Designing a minibinder against a bacterial phosphatidylinositol 3- and 4-kinase

The target was a protein annotated as a phosphatidylinositol 3- and 4-kinase, from the Terrabacteria group. Its sequence, possibly a single domain, was: MAAYLVSQVFGWDVVPPTWLRDGPMGEGMVQLWQEQDPAQSAVNLVATGHVPETGWKHVLEGRDEDGRMVALVHEDSPALRRMAVFDMVVNNADRKGDHILAMTDGHRHGVDHGLTFHRDHKLRTVLWGWLGDALTAEEREGIDRVSEGLHGGLGRNLADLLSAEEIASLAARCARLRLAGRFPAPSGEMSAVPWPLF

The site combined an exposed strand edge, a neighbouring hydrophobic patch and several loops. The starting design was a 90-residue minibinder: RFIIWVLQLYDEEDNKLSVWLFINGKQYKFEVDVDDLDDFKFYKPQPQADDDDDDDPDLKVFLYPIDDDNFELEVFFDGRQFVFLIRRRR

Computed backbone of the complex, before any changes:
């Protein structure tokens, strides 16, 4: 629920519509089912010689048990960039390839946000393709909306869902990302890449 | 199964290459000043996490310049060799 509230303040529709309902087991979280386009994928493994020259980021180079060379690629799209910014802000520890839903209209939803908002840096993602790139104005404005919202309605709503420490860490992540003005490098105690990637 | 993944970043302003190796869920990093890279260079990457594991396998990393924009990365891990092409530009 907290990830959805932050997503709504960003204004990018990253997290699918989500709400709380009273059910047989008490209050539960409901998320609107999203029908993916089976003809699209936002993240792929390709043979190293088959990486597209445009529209995709060549992110990771890998080797399998047989010594074959593979590359992890993801779309170079504004929607996926916004998801990467969202993940940094919410400290998402589980952005696997399968957690990105490719929609028929070209939109990209993120799902499975159960490992978010830890006070300590835990970012773990496949979306490293913009490493070192400057944030766009739209991306900076989105971070500002979240940072400002933490002093108002978003902060009040999150107080019922997160500890004060988690909220303070969220605010600190917004401030650090805005100060840096670019996609940060992998850091922290754990692998910054999910294992497995999908 | 995939054994190893490599992420790279070249910083054109500082002429510095950063490389991350992801092996069996562990992360290793090294950086090199490309201006100081005349020839073959051996690196012993450090784990990025606070890792007191005494059983870490031997990891040996070598970087060779091929031309002005390309480098060959050799990784020796657990008795196996893996070779990657590293580009000076992203």
């Amino acid at each position: 629920m907290a990830a959805y509230l932050v997503s709504q303040v960003f204004g990018w529709d990253v997290v699918p519509p989500t709400w709380l309902r009273d059910g047989p087991m008490g209050e539960g979280m409901v998320q609107l089912w999203q029908e993916q386009d089976p003809a699209q994928s936002a993240v792929n493994l390709v043979a190293t010689g088959h990486v597209p020259e445009t529209g995709w980021k060549h992110v990771l180079e890998g080797r399998d048990e047989d010594g074959r060379m593979v590359a992890l690629v993801h779309e170079d799209s504004p929607a996926l960039r916004r998801m990467a910014v969202f993940d940094m802000v919410v400290n998402n520890a589980d952005r696997k390839g399968d957690h990105i839903l490719a929609m028929t209209d070209g939109h990209r939803h993120g799902v499975d946000h159960g490992l978010t908002f830890h006070r300590d840096h835990k970012l773990r993602t496949v979306l490293w393709g913009w490493l070192g790139d400057a944030l766009t104005a739209e991306e900076r404005e989105g971070i500002d909306r979240v940072s400002e919202g933490l002093h108002g309605g978003l902060g009040r709503n999150l107080a019922d869902l997160l500890s004060a420490e988690e909220i303070a860490s969220l605010a600190a992540r917004c401030a650090r990302l805005r100060l840096a003005g670019r996609f940060p490098a992998p850091s922290g105690e754990m692998s910054a890449v999910p294992w497995p990637l999908f | 199964r995939f054994i190893i993944w490599v992420l790279q970043l070249y910083d054109e302003e500082d002429n510095k290459l950063s490389v991350w190796l992801f092996i069996n869920g562990k992360q290793y990093k090294f950086e090199v000043d490309v201006d100081d890279l005349d020839d073959f260079k051996f690196y012993k990457p450090q784990p990025q996490a606070d890792d007191d594991d005494d059983d870490d396998p031997d990891l040996k990393v070598f970087l060779y310049p091929i031309d002005d924009d390309n480098f060959e990365l050799e990784v020796f891990f657990d008795g196996r060799q893996f070779v990657f092409l590293i580009r000076r530009r992203r």

All structures and outcomes here were computed predictions, and none was tested experimentally. Target residues are always identified as such; all others belong to the binder.

At the start, the binder's first strand paired with the target, I4 and V6 making backbone hydrogen bonds to target R63 and E61. W5 lay against a hydrophobic patch that included target L45, L60, V70, W195 and L197, with L7 nearby on target V59, L60 and W128. Each trial changed the incumbent, meaning the best design so far.

Trial 1 introduced F2L+L9Y, and the predicted consequence for binding was a gain. In the N-terminal loop, F2 had rested on target L45, D64 and V70, whereas leucine only grazed the surface. On the first strand, Y9 kept the contact with target L131 and also reached target G132. The larger ring may have covered that loop better, but neither change was tried alone. Both entered the incumbent.

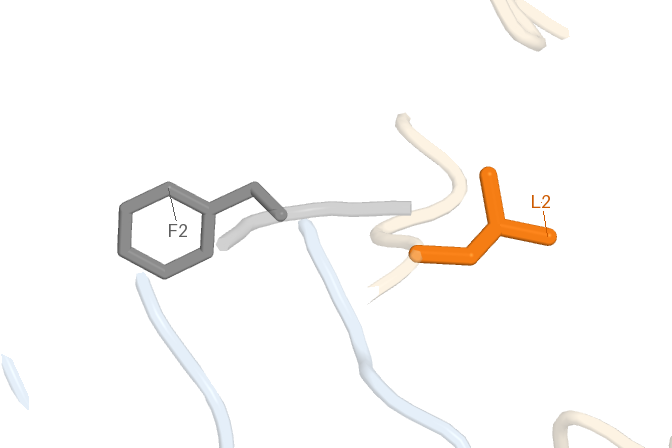
F2L, with the old binder laid onto the new pose, the old side chain gray and the new one orange; target residues, blue in close-ups, are too distant to be drawn here. Only one of the repeated predictions is pictured each time, with dashes for its possible hydrogen bonds; the text goes by what most predictions agree on, which may be fewer bonds.

Trial 2 made I3V+W5F+F22I+D53A, which was predicted to bind better than the incumbent. F5 retained the tryptophan's hydrophobic partners and gave up only target E61, suggesting that a single ring was enough for this patch. V3 exchanged target R63 for D64. On the second strand, I22 kept target W195 but left target V193, which Q27 now touched and hydrogen bonded through its backbone. Position 53 had no lasting contact in either form. All four changes were carried forward, their individual shares unknown.

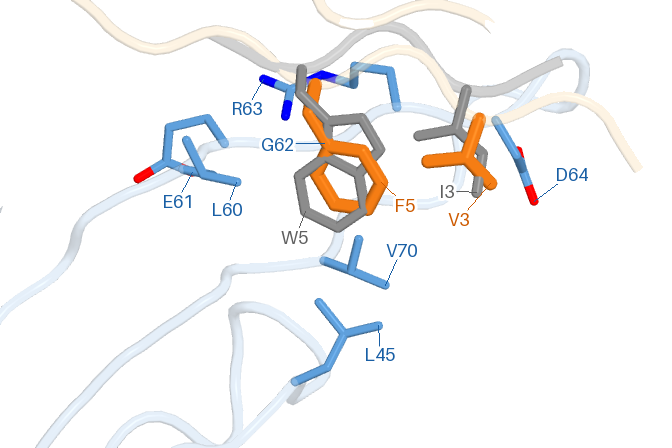
W5F and I3V beside target L45, L60, E61, G62, R63, D64 and V70.

In trial 3, adding W20I+N24F+D51L was expected to make binding no different. W20, on the second strand, had lain against target P186, while isoleucine merely brushed target A192. Y9 picked up the proline contact, perhaps compensating. Loop positions 24 and 51 remained at the fringe of the interface, and the incumbent stood.

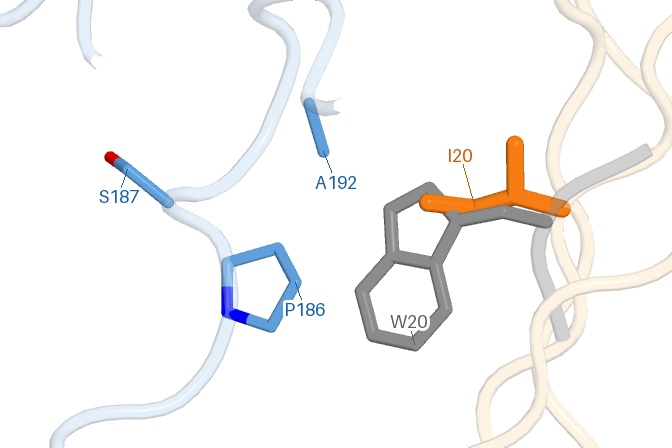
W20I with target P186, S187 and A192.

In trial 4, F5M+N24E+K29E+F84M appeared detrimental to predicted binding. M5 lost target L45 and L197, plausibly because a flexible chain covered the patch less fully than a flat ring. On the sixth strand, M84 lost target R63. E29 drew away from target G188, and E24 lost a faint contact with target W195. None was kept.

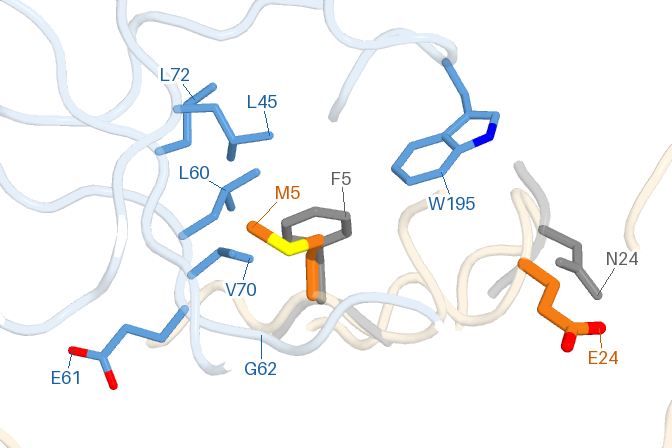
F5M and N24E with target L45, L60, E61, G62, V70, L72 and W195.

For trial 5, the predictions placed V3I+G25A+Q27V+A49M far below the incumbent. On the third strand, Q27 had hydrogen bonded to the backbone of target A192 and V193, which a valine side chain cannot do. M49 lost a backbone hydrogen bond to target E189, and neighbouring D50 lost its salt bridge to target R124. New packing by I3 on target R63 and A25 on target W195 apparently could not replace this polar network, and the set was dropped.

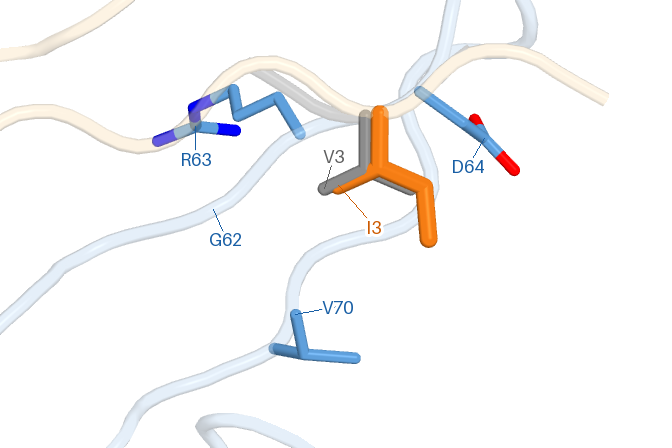
V3I beside target G62, R63, D64 and V70.

Trial 6 introduced L2I+I4V, with no appreciable consequence for predicted binding. Positions 2 and 4 made backbone hydrogen bonds to target E65 and R63 both before and after. Such bonds use no side-chain atoms, which probably explained the tolerance for similar aliphatic residues. The incumbent remained.

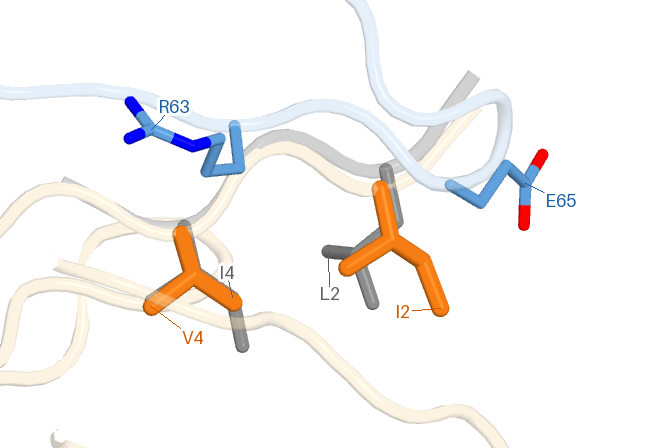
L2I and I4V with target R63 and E65.

Trial 7 made L2N+F5H+Q27T, which was predicted to bind far worse than the incumbent. The variant could not be placed reliably on the target, so its contacts were unknown. Histidine brought polar atoms to a position that had faced hydrophobic side chains, and threonine was probably too short for the hydrogen bonds of Q27. Both were plausible causes, but neither was isolated. The changes were discarded.

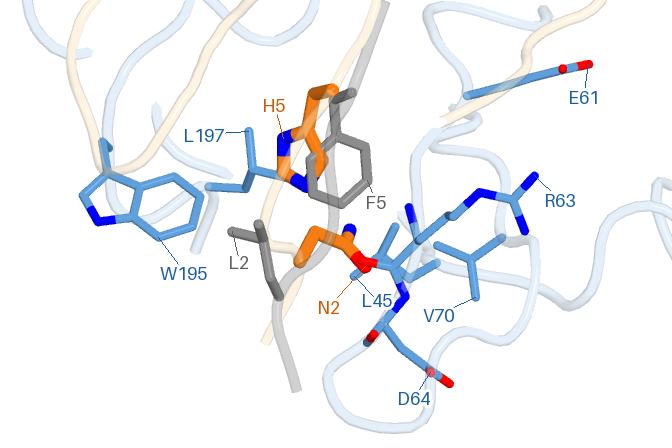
F5H and L2N with target L45, E61, R63, D64, V70, W195 and L197.

In trial 8, adding N24S+K29F+F84Y was expected to make binding tighter. S24 still only skimmed target W195, and F29 lay on target G188 as the lysine had. Y84 kept target E61 and R63 but left target G62. A ring may have suited the exposed glycine backbone, and a hydroxyl the charged surroundings of position 84, although the contacts explained little of the gain. All three joined the incumbent.

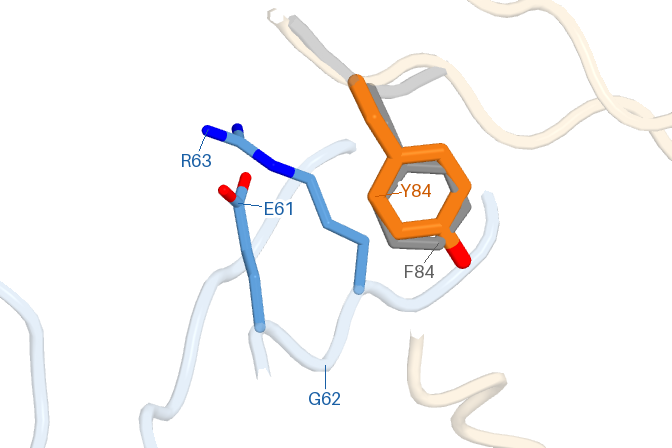
F84Y beside target E61, G62 and R63.

In trial 9, L2A+V6H+W20L+I22L appeared strongly detrimental to modelled binding. H6 preserved the strand pairing with target E61 and even added contacts there, while A2 stayed marginal. However, L20 lost target P186, and L22 lost target V193, which I22 touched in this incumbent. Losing the proline contact at position 20 had been tolerated in trial 3, so that alone was an unconvincing explanation. The set was rejected.

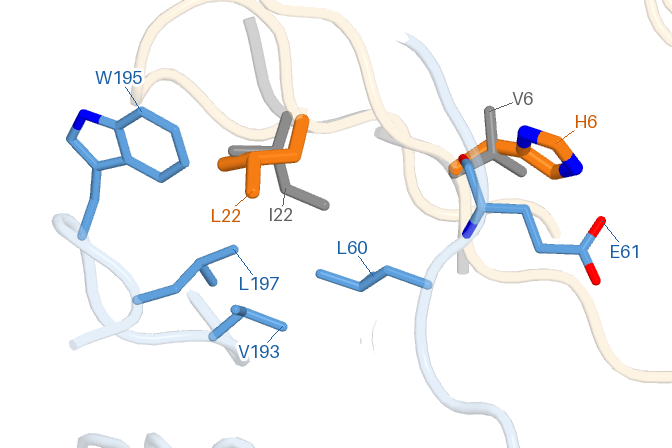
I22L and V6H with target L60, E61, V193, W195 and L197.

For trial 10, the predictions put L37V+F40R about level with the incumbent. Neither loop position touched the target consistently, before or after, which presumably explained why even replacing a ring with a charge mattered little. Neither change was retained.

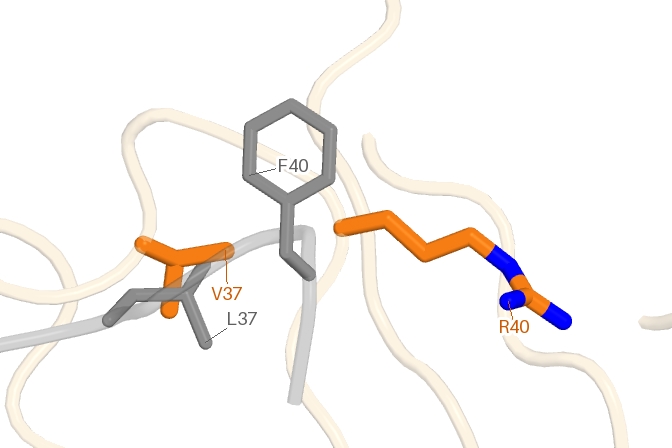
L37V and F40R, with no target residue near enough to be drawn.

Trial 11 introduced F5I+L7H+S24D, and the predicted consequence was a large loss of binding. No dependable bound arrangement emerged. F5 had covered the hydrophobic patch, and L7 had rested on target V59, L60 and W128. Removing the ring from one and making the other polar probably undermined the first strand's nonpolar face, though a contribution from D24 could not be excluded. The incumbent stayed.

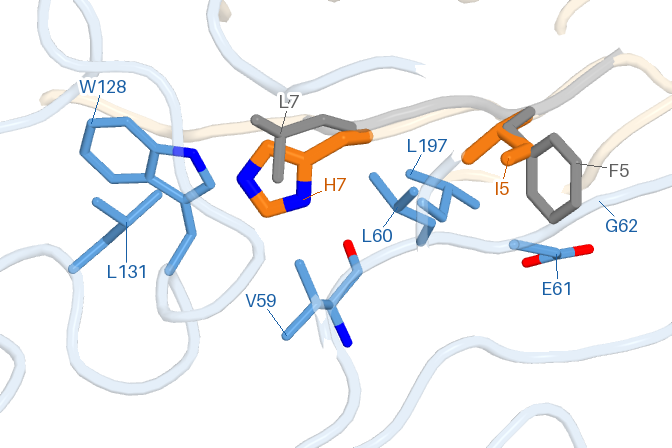
F5I and L7H, laid onto the earlier design's pose, with target V59, L60, E61, G62, W128, L131 and L197.

Trial 12 made V75I+Y84F, which was predicted to bind worse than the incumbent. Position 75, on the fifth strand, had no stable target contact in either form. F84 kept target E61 and R63 and regained target G62, so lost packing did not explain the result. Together with trial 8, this hinted that the tyrosine hydroxyl was useful near these charges, but V75I might have acted through the binder's fold. V75 and Y84 remained.

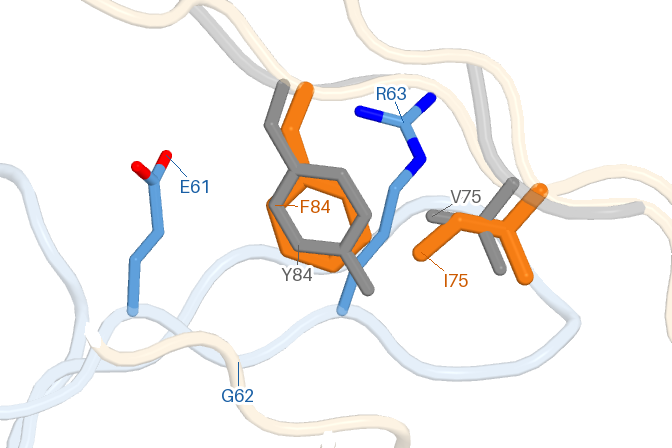
Y84F and V75I with target E61, G62 and R63.

In trial 13, adding V6H+L7E+A49T+D51H was expected to make binding much weaker. The binder shifted, and E7 abandoned target V59, L60 and W128 for hydrogen bonds with target S191, A192 and W195. The backbone bonds from position 6 to target E61 and from position 49 to target E189 disappeared, and H51 had no lasting contact. Burying a carboxylate is costly, so E7 may have driven the shift toward polar partners. Nothing was carried forward.

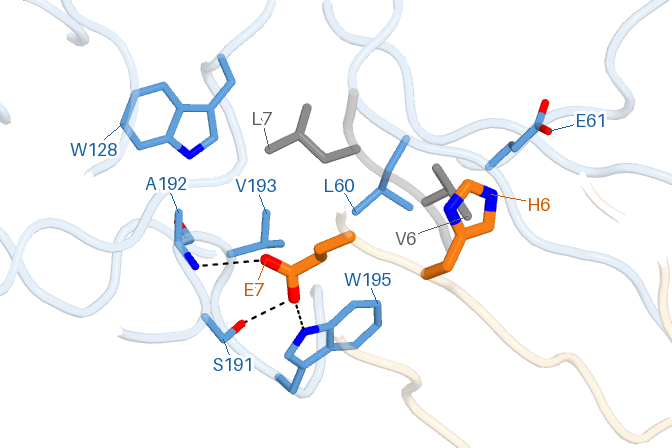
L7E and V6H with target L60, E61, W128, S191, A192, V193 and W195.

In trial 14, I4V+Q81I+F82H+R90F appeared highly detrimental to computed binding. On the sixth strand, F82 had leaned on target D64 and E65, but H82 held neither, and positions 80 and 81 also lost touch with target E65. V4 kept its backbone bond, as in trial 6, and position 90 remained out of contact. Loosening around position 82 was therefore the likeliest explanation. The incumbent was unchanged.

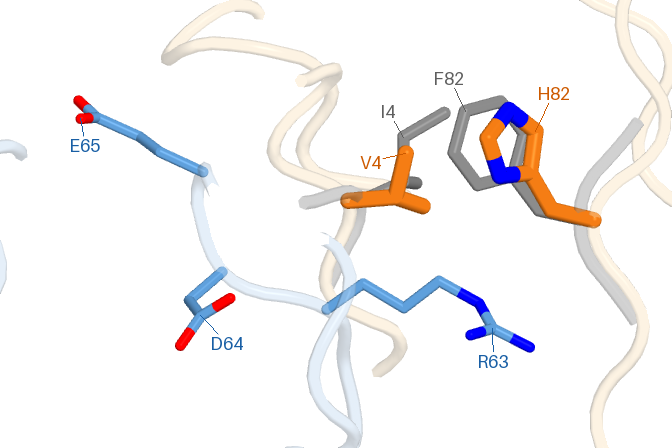
I4V and F82H beside target R63, D64 and E65.

For trial 15, the predictions placed S24F+D51L far below the incumbent. The two positions lost only glancing contacts with target W195 and S191, although V3, R80 and F82 also lost packing along target G62 to E65. The same two residues had been tolerated in trial 3 alongside W20I, so their effect seemed to depend on the rest of the binder. The local contacts did not explain the size of the loss, and the pair was dropped.

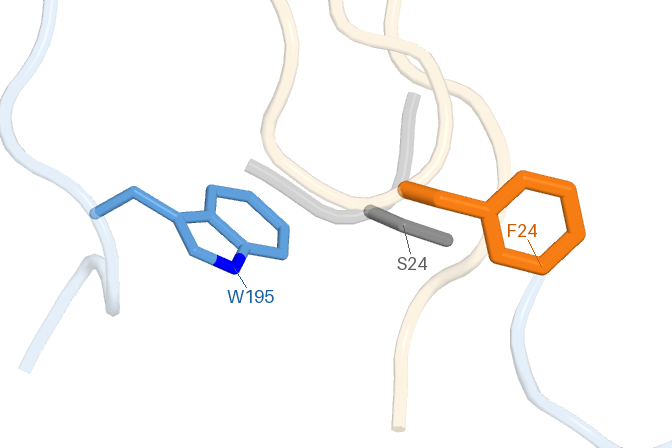
S24F with target W195.

Trial 16 introduced S24W+D50H, and the predicted consequence for binding was a large loss. D50 had formed a salt bridge with target R124, packed against target M190 and S191, and hydrogen bonded to that serine's side chain and backbone. Histidine, bulkier and without the negative charge, kept none of this. W24 meanwhile touched target E65 instead of W195. Losing the aspartate was an attractive explanation, but a large ring at position 24 had also accompanied the loss in trial 15. Neither change was kept.

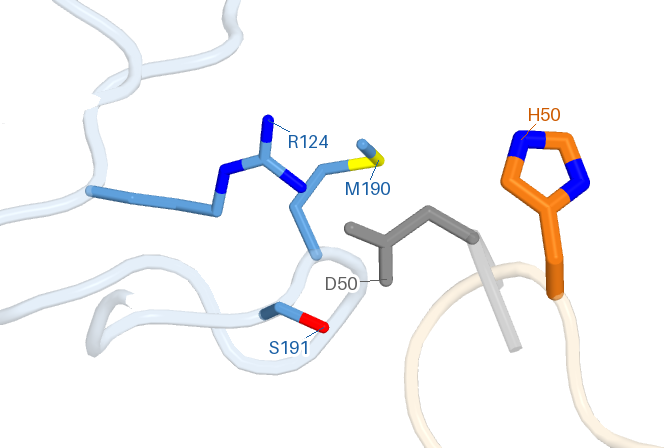
D50H with target R124, M190 and S191.

The best design overall was thus the one from trial 8, carrying F2L+I3V+W5F+L9Y+F22I+N24S+K29F+D53A+F84Y. It was predicted to bind far better than the start, with a confidently modelled interface. Its sequence was: RLVIFVLQYYDEEDNKLSVWLIISGKQYFFEVDVDDLDDFKFYKPQPQADDDADDDPDLKVFLYPIDDDNFELEVFFDGRQFVYLIRRRR

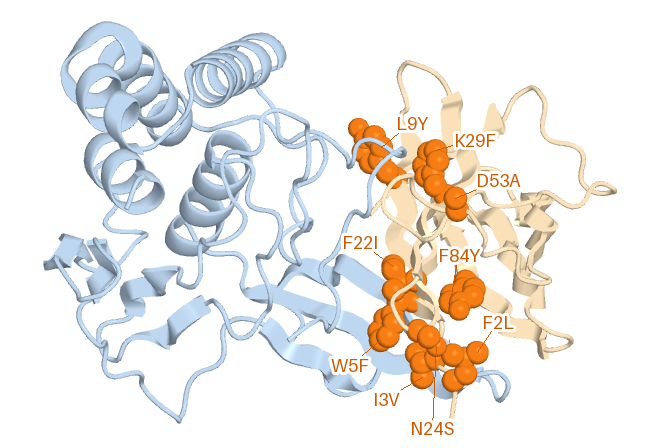
The whole final complex, with the target pale blue, the binder pale orange and the side chains that differ from the start shown as orange spheres.

For this target, the predictions favored a strand paired through positions 4 and 6 with the backbone of target R63 and E61, presenting phenylalanine at 5 and leucine at 7 to the hydrophobic patch. Y9 and I22 extended that nonpolar contact. Along target G188 to V193, they favored a largely polar grip: a glutamine at 27 long enough to reach the backbone, hydrogen bonds from Q48 and the A49 backbone, and an aspartate at 50 that also paired with target R124. Aromatic residues completed the interface, with F29 on target G188, F82 on target D64 and E65, and Y84 on target E61 and R63.

The predictions disfavored variants with polar residues at 5 or 7, no ring at 5, short branched residues at 27, or histidine at 6, 50 or 82, and large rings at 24 were risky. Because every trial combined changes, these preferences remained inferences about individual positions.